Engineer: The target is a DUF1801 domain-containing protein from Algoriphagus.

Target sequence: MQFNSDVTDFLDSLNHPMREEIDYLRNLFLQSGLGLSENIKWNGPNFMHEGLDRFTMKIHPSTKIQLILHRGAKVLNHPKNRLVEDPTKLMSWKSNDRAVLTFNNKAEIIAQSPELIRICSDWIKASNEHVSR

Starting minibinder sequence: QDEDDEGELELLEAAGEKFRYRKNPTADEVRFFLEFWADDPDASEEWRRVFAFFRRRLRRLEAQ

Analyst: All structures and outcomes here are computed predictions, not measurements, and real binding may differ.

Engineer: Binder Phe19 rests on target Asn43, Asp28 on target Ala73, Lys74 and Val75, and Trp37 on target Trp42, Lys58 and Ile68, while Asp40 grazes target Pro61. Do Phe19Tyr, Asp28Glu, Trp37Asp and Asp40Met weaken or strengthen the grip?

Analyst: They greatly weaken the predicted grip, and no reliable pose emerges. Replacing a large ring with a carboxylate beside nonpolar target groups is a plausible cause, though no mutation is isolated.

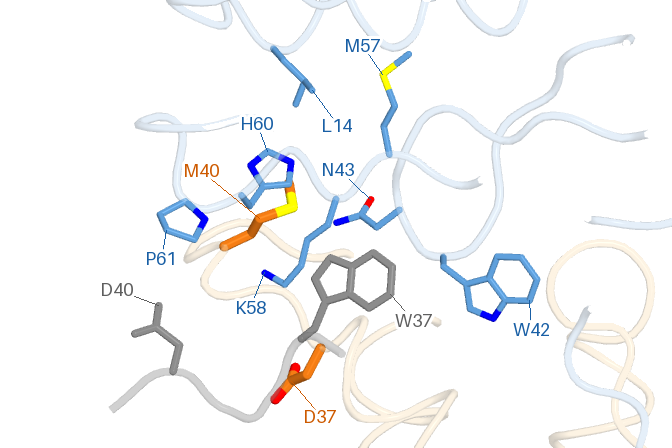
Trp37Asp and Asp40Met near target Trp42, Lys58 and Pro61, with old side chains gray, new ones orange and target residues blue. The close-ups each come from a single predicted structure, whose polar contacts are dashed; a bond that most other predictions lack is treated as absent in the text.

Engineer: Binder Glu17, on the second strand, and Phe53, on the second helix, make no consistent target contact. Does the Glu17Gln, Phe53Tyr variant lose or gain affinity?

Analyst: It gains predicted affinity and becomes the running best, so both mutations carry forward. Gln17 only brushes target Leu14 and Tyr53 makes no lasting contact, which leaves the gain unexplained.

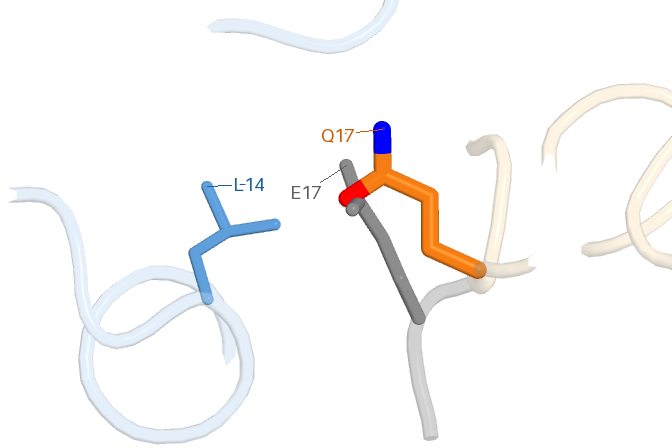
Glu17Gln beside target Leu14.

Engineer: Binder Arg20 forms a salt bridge with target Asp6, lies against Phe10 and Ile40, and hydrogen-bonds to Asn43. Binder Asp28 meets target Ala73 and Lys74, Phe33 meets target Trp42, and Trp47 meets target His60. With Arg20Phe, Asp28Trp, Phe33Ile and Trp47Ala, is binding less or more avid?

Analyst: Far less avid, as modelled, and the pose moves. Phe20 keeps only target Phe10, and Ala47 loses target His60. Trp28 reaches target Trp42, Gly72 and Ala73, and Ile33 still touches Trp42. That packing probably cannot replace the arginine's polar bonds and the ring at position 47.

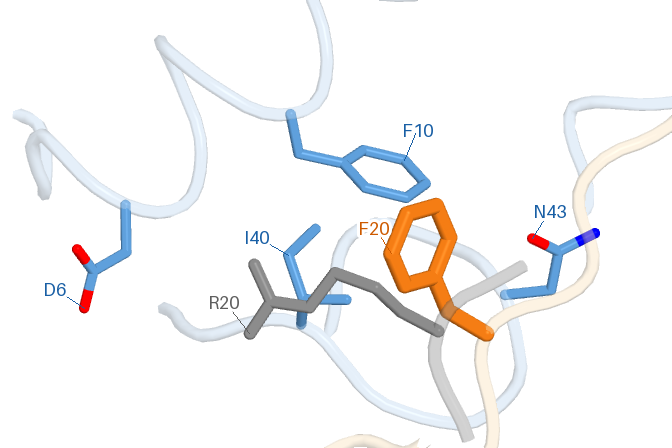
Arg20Phe with target Asp6, Phe10, Ile40 and Asn43.

Engineer: On the binder's first helix, Glu29 contacts target Trp42 and Ala73, Phe32 sits among target Trp42, His70, Ala73 and Arg98, and Glu35 bonds to target Lys94 and Arg98. What do Glu29Lys, Phe32Pro and Glu35Arg, plus Phe19Trp, do to the grip?

Analyst: The computed grip is much weaker, with no dependable placement of the binder. Proline likely disturbs the helix while removing a ring, and the new positive charges may be repelled by this basic surface.

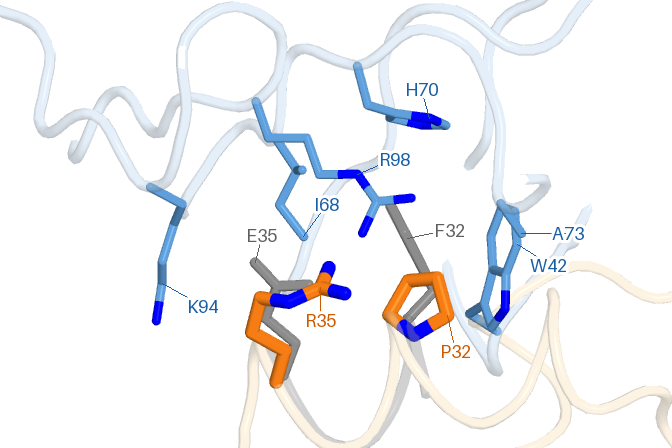
Phe32Pro and Glu35Arg, overlaid on the earlier pose, with target Trp42, His70, Lys94 and Arg98.

Engineer: Binder Lys18 grazes target Asn43. Binder Phe36 nestles against target Ile68, Lys94, Arg98 and Val100, with a backbone hydrogen bond to Lys58. Does the Lys18Arg, Phe36Ala variant lose or gain affinity?

Analyst: It is predicted to lose a great deal. Arg18 skims target Ser13 and Asn43, while Ala36 hardly reaches target Lys58, Ile68 and Arg98. In this pose, a methyl group probably leaves the ring's space unfilled.

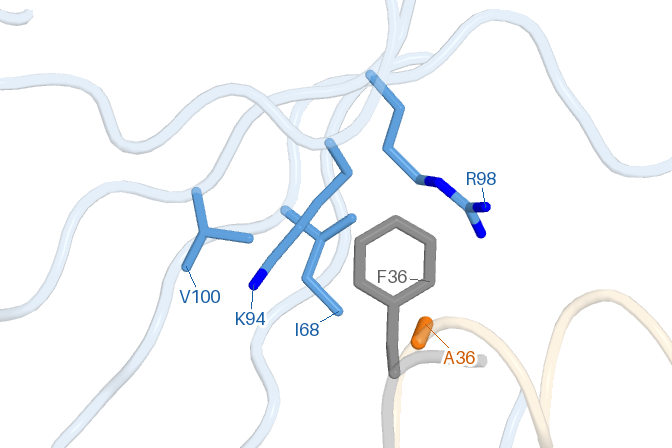
Phe36Ala with target Ile68, Lys94, Arg98 and Val100.

Engineer: Phe36Leu replaces the same ring, and Asp42Trp changes a binder loop residue with no regular target contact. Does this variant bind less or more avidly than the running best?

Analyst: Much less avidly, by prediction. Leu36 retains only target Ile68, which binder Trp37 loses, and the new loop tryptophan finds no partner. Leucine is hydrophobic but seems unable to cover the same surface as the flat ring.

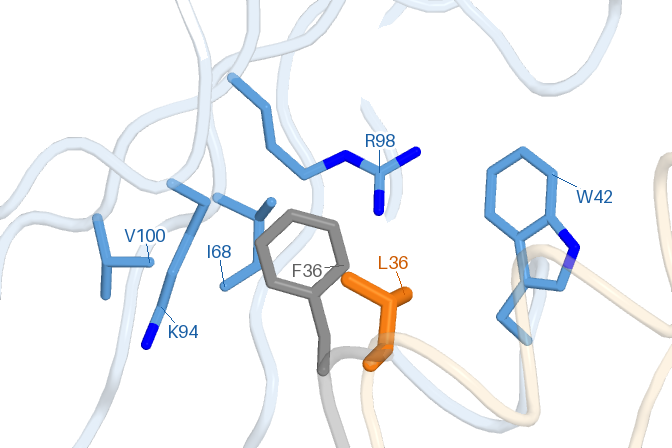
Phe36Leu with target Trp42, Ile68, Lys94, Arg98 and Val100.

Engineer: Phe36Tyr alters that ring too, alongside Phe19Met by target Asn43, Asp40Val by target Pro61, and Asp42His in the loop. Is the grip weaker or stronger?

Analyst: It is expected to be far weaker, and the pose is uncertain. The added hydroxyl may fit poorly, or losing the aspartates may reduce attraction to nearby basic target residues, but these effects cannot be separated.

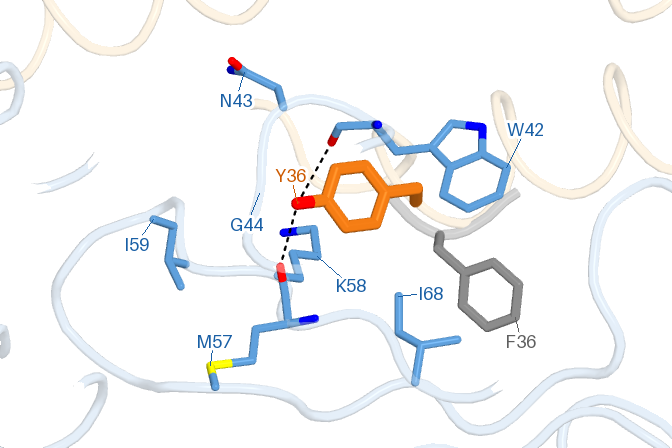
Phe36Tyr with target Trp42, Lys58 and Ile68.

Engineer: Binder Glu29 has a backbone hydrogen bond with target Trp42 and touches Ala73, while binder Phe33 leans on that tryptophan. Do Glu29Arg and Phe33Tyr lower or raise affinity?

Analyst: They lower predicted affinity. Both new residues contact target Trp42, but Arg29 lies close to target Lys41, and binder Arg20 loses its backbone pairing with target Asn43. Charge repulsion is a likely contributor, though the tyrosine may also matter.

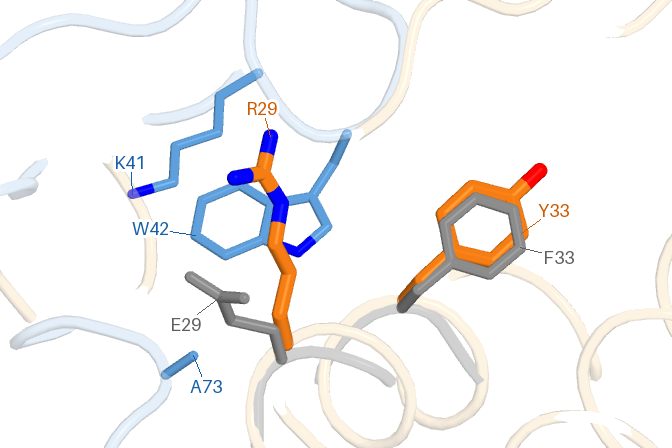
Glu29Arg and Phe33Tyr with target Lys41, Trp42 and Ala73.

Engineer: Asp28Pro changes the binder residue against target Ala73 and Lys74. With Phe19Asn by target Asn43, and Asp40Val and Asp42Asn in the loop, is binding less or more avid?

Analyst: Far less avid in the prediction, with no trustworthy pose. Proline could distort the first helix, but losing the ring at 19 or the acidic side chains could matter as much.

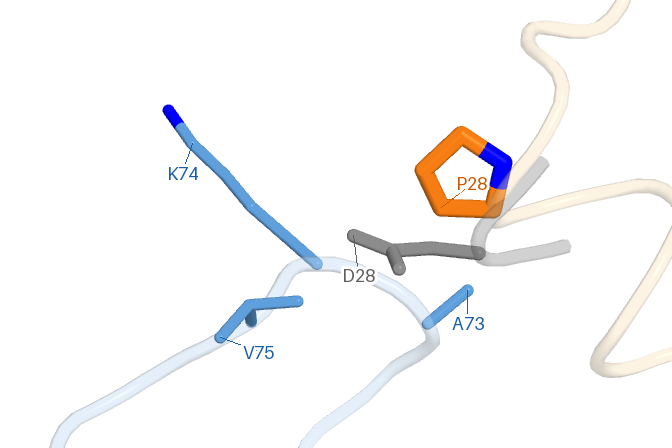
Asp28Pro with target Ala73, Lys74 and Val75.

Engineer: Asp4Glu changes a binder loop residue lacking stable target contact, and Phe36Leu again replaces the ring beside target Ile68 and Arg98. Is affinity lost or gained?

Analyst: Computed affinity drops sharply. Glu4 finds no partner, and Leu36 holds only target Ile68. Binder Trp37 gives up that isoleucine while gaining target Asn43 and a hydrogen bond to Trp42, and binder Gln17 bonds to target His60. Since both Phe36Leu variants fare poorly, the leucine is the likely cause.

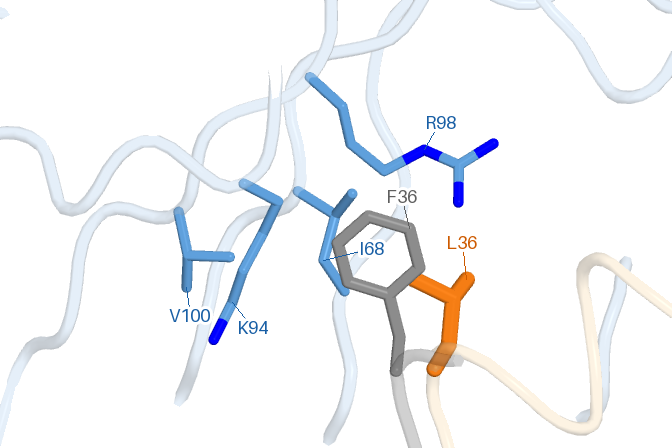
Phe36Leu with target Ile68, Lys94, Arg98 and Val100.

Engineer: Binder Phe32 touches target Trp42, His70, Ala73 and Arg98, and binder Asp39 pairs with target Lys94. Do Phe32Leu and Asp39Glu loosen or tighten the grip?

Analyst: They loosen the modelled grip greatly. Glu39 keeps the salt bridge, but Leu32 loses target Ala73, and binder Phe36 loses its hydrogen bond with target Lys58. This suggests that position 32 needs an aromatic ring's breadth to seat the helix.

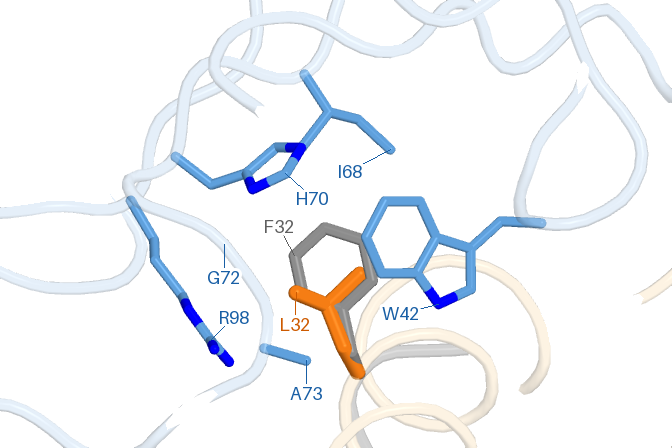
Phe32Leu with target Trp42, His70, Ala73 and Arg98.

Engineer: Binder Glu29 contacts target Trp42 and Ala73, while Glu46, on the binder's second helix, has no steady partner. Does the Glu29Asn, Glu46Phe variant bind less or more avidly?

Analyst: More avidly, as predicted by the model, and both mutations join the running best. Asn29 keeps the backbone hydrogen bond with target Trp42 and now also lies against it, while Phe46 makes no consistent contact. The shorter, neutral side chain may fit better beside the tryptophan, but neither mutation is tested alone.

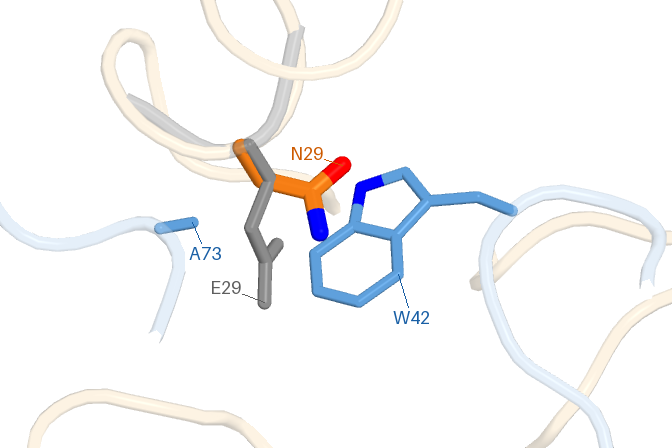
Glu29Asn with target Trp42 and Ala73.

Engineer: Binder Glu3 has no regular target contact, and Phe32 still sits by target Trp42 and His70. Do Glu3Gln and Phe32Ser lower or raise affinity?

Analyst: Predicted affinity falls steeply, and the binder finds no convincing pose. A small, polar serine probably cannot supply the ring's packing.

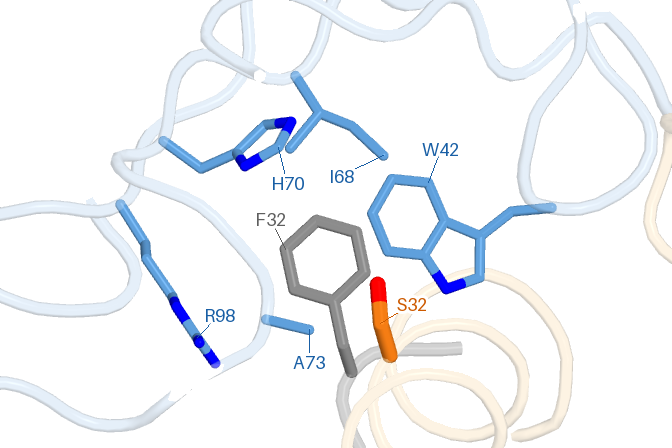
Phe32Ser, overlaid on the earlier pose, with target Trp42, His70, Ala73 and Arg98.

Engineer: Arg20Lys changes the binder's partner for target Asp6, while Phe32Glu and Phe36Ile replace the rings against target Arg98. Together with Glu3Lys, do they weaken or strengthen the grip?

Analyst: The expected grip is much weaker, with no reliable contacts to interpret. Removing both rings probably costs packing, and lysine may not reproduce arginine's interactions despite sharing its charge.

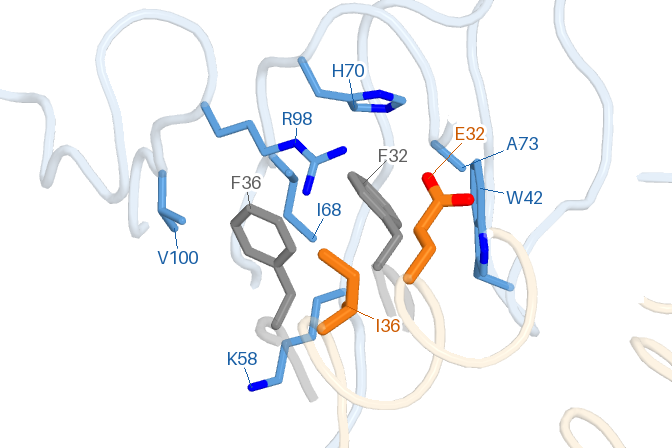
Phe32Glu and Phe36Ile, overlaid on the earlier pose, with target Trp42, Ile68, His70 and Arg98.

Engineer: Leu9 and Leu11, on the binder's first strand, make no sustained target contact. Does the Leu9Tyr, Leu11Thr variant lose or gain affinity?

Analyst: It is predicted to lose heavily. Neither new residue engages the target, yet the binder repositions. It picks up target Val75, Thr56 and Pro61, but its Arg20 loses target Asp6, Phe10 and Ile40. Altered packing within the binder may displace the strand carrying that arginine.

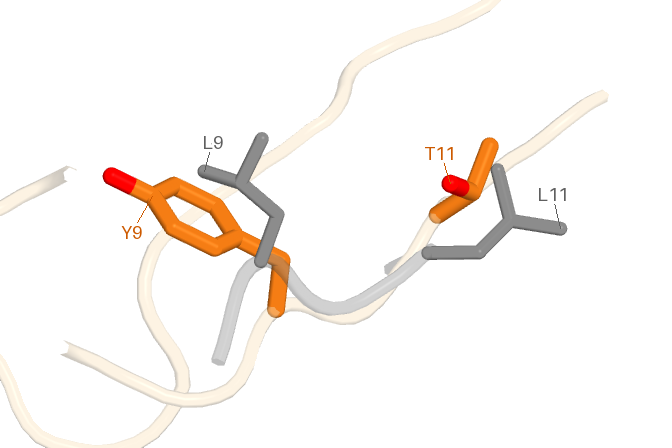
Leu9Tyr and Leu11Thr, with the old binder overlaid on the new pose.

Engineer: Leu9Tyr now comes with Ala38Gly, at a binder loop position that also lacks steady contact. Is binding less or more avid?

Analyst: About equally avid in the model, so the running best stands. Tyr9 brushes target Ile40, and binder Glu35 settles against target Lys94 as binder Asp39 loses its salt bridge there. Tyrosine appears tolerated, which points toward Leu11Thr in the previous loss.

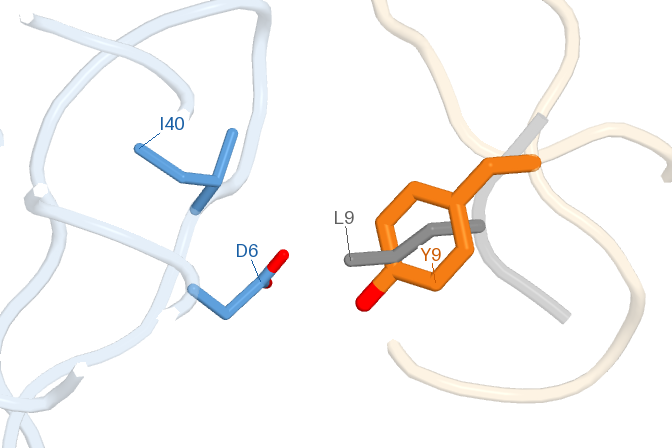
Leu9Tyr with target Asp6 and Ile40.

Engineer: Binder Leu9 and loop residues Ala43 and Ser44 have no regular target partners, while Phe36 contacts target Lys58, Ile68, Lys94, Arg98 and Val100. Do Leu9Tyr, Phe36Ala, Ala43Pro and Ser44Asp weaken or strengthen the grip?

Analyst: They strengthen the predicted grip, and this variant becomes the running best. In a shifted pose, Ala36 rests on target Arg98 and Asp44 hydrogen-bonds to target His60, while Tyr9 and Pro43 make no lasting contact. Binder Phe19 gains target Trp42, Phe32 gains target Gly72, and Glu35 gains a backbone hydrogen bond with target Arg98. Binder Asn29 leaves target Trp42, and Asp28 leaves target Lys74.

Phe36Ala accompanies a large loss when paired with Lys18Arg, so context seems to matter. The loop mutations may favor a seating that suits alanine, though none can be credited individually.

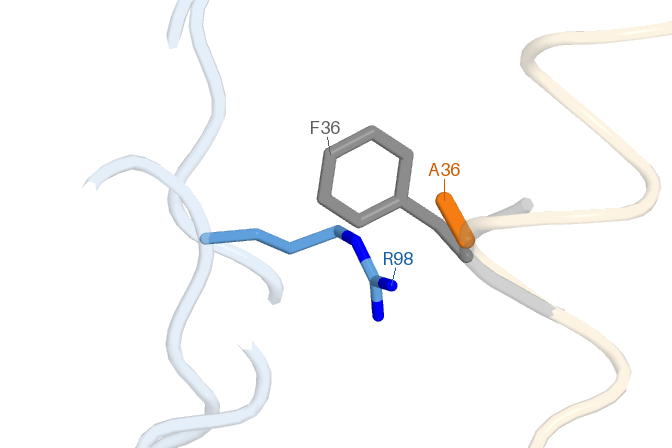
Phe36Ala beside target Arg98, with the old binder overlaid on the new pose.

Engineer: Which design is best overall?

Analyst: That variant, which is predicted to bind far better than the start. It carries Leu9Tyr, Glu17Gln, Glu29Asn, Phe36Ala, Ala43Pro, Ser44Asp, Glu46Phe and Phe53Tyr, and its interface is modelled with confidence.

Final sequence: QDEDDEGEYELLEAAGQKFRYRKNPTADNVRFFLEAWADDPDPDEFWRRVFAYFRRRLRRLEAQ

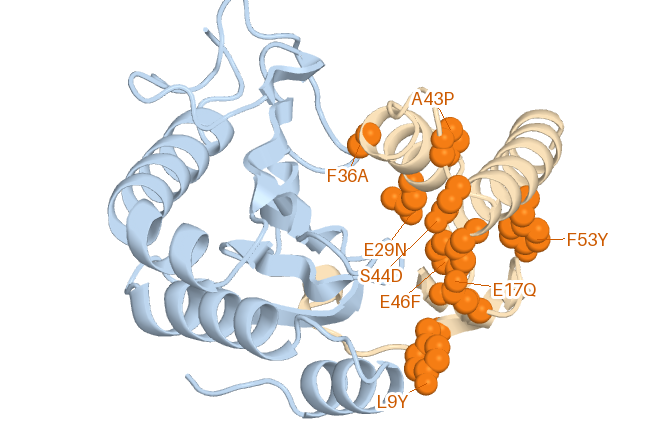
The final complex, with the target pale blue, the binder pale orange and side chains that differ from the start as orange spheres.

Engineer: What does this target want from a binder?

Analyst: The predictions favor aromatic rings around target Trp42, supplied by binder Phe19, Tyr21, Phe33, Trp37 and Phe54, with Trp37 also reaching target Thr56, Lys58 and Ile68. They favor phenylalanine at binder position 32, against target His70, Gly72 and Ala73, since every variant replacing it fares far worse.

Polar contacts complete the interface. Binder Arg20 pairs with target Asp6 and Asn43, and acidic binder Asp39 pairs with target Lys94 and Arg98. Target His60 has a hydrogen bond with binder Asp44 and packing from binder Phe46 and Trp47. Binder position 36 appears to depend on the pose, suiting phenylalanine in the earlier one and accepting alanine in the shifted one.

The predictions disfavor leucine at binder position 36, positive charge at 29 near target Lys41, proline in the first helix, and probably threonine at 11. Every variant combines mutations, so each of these preferences remains an inference.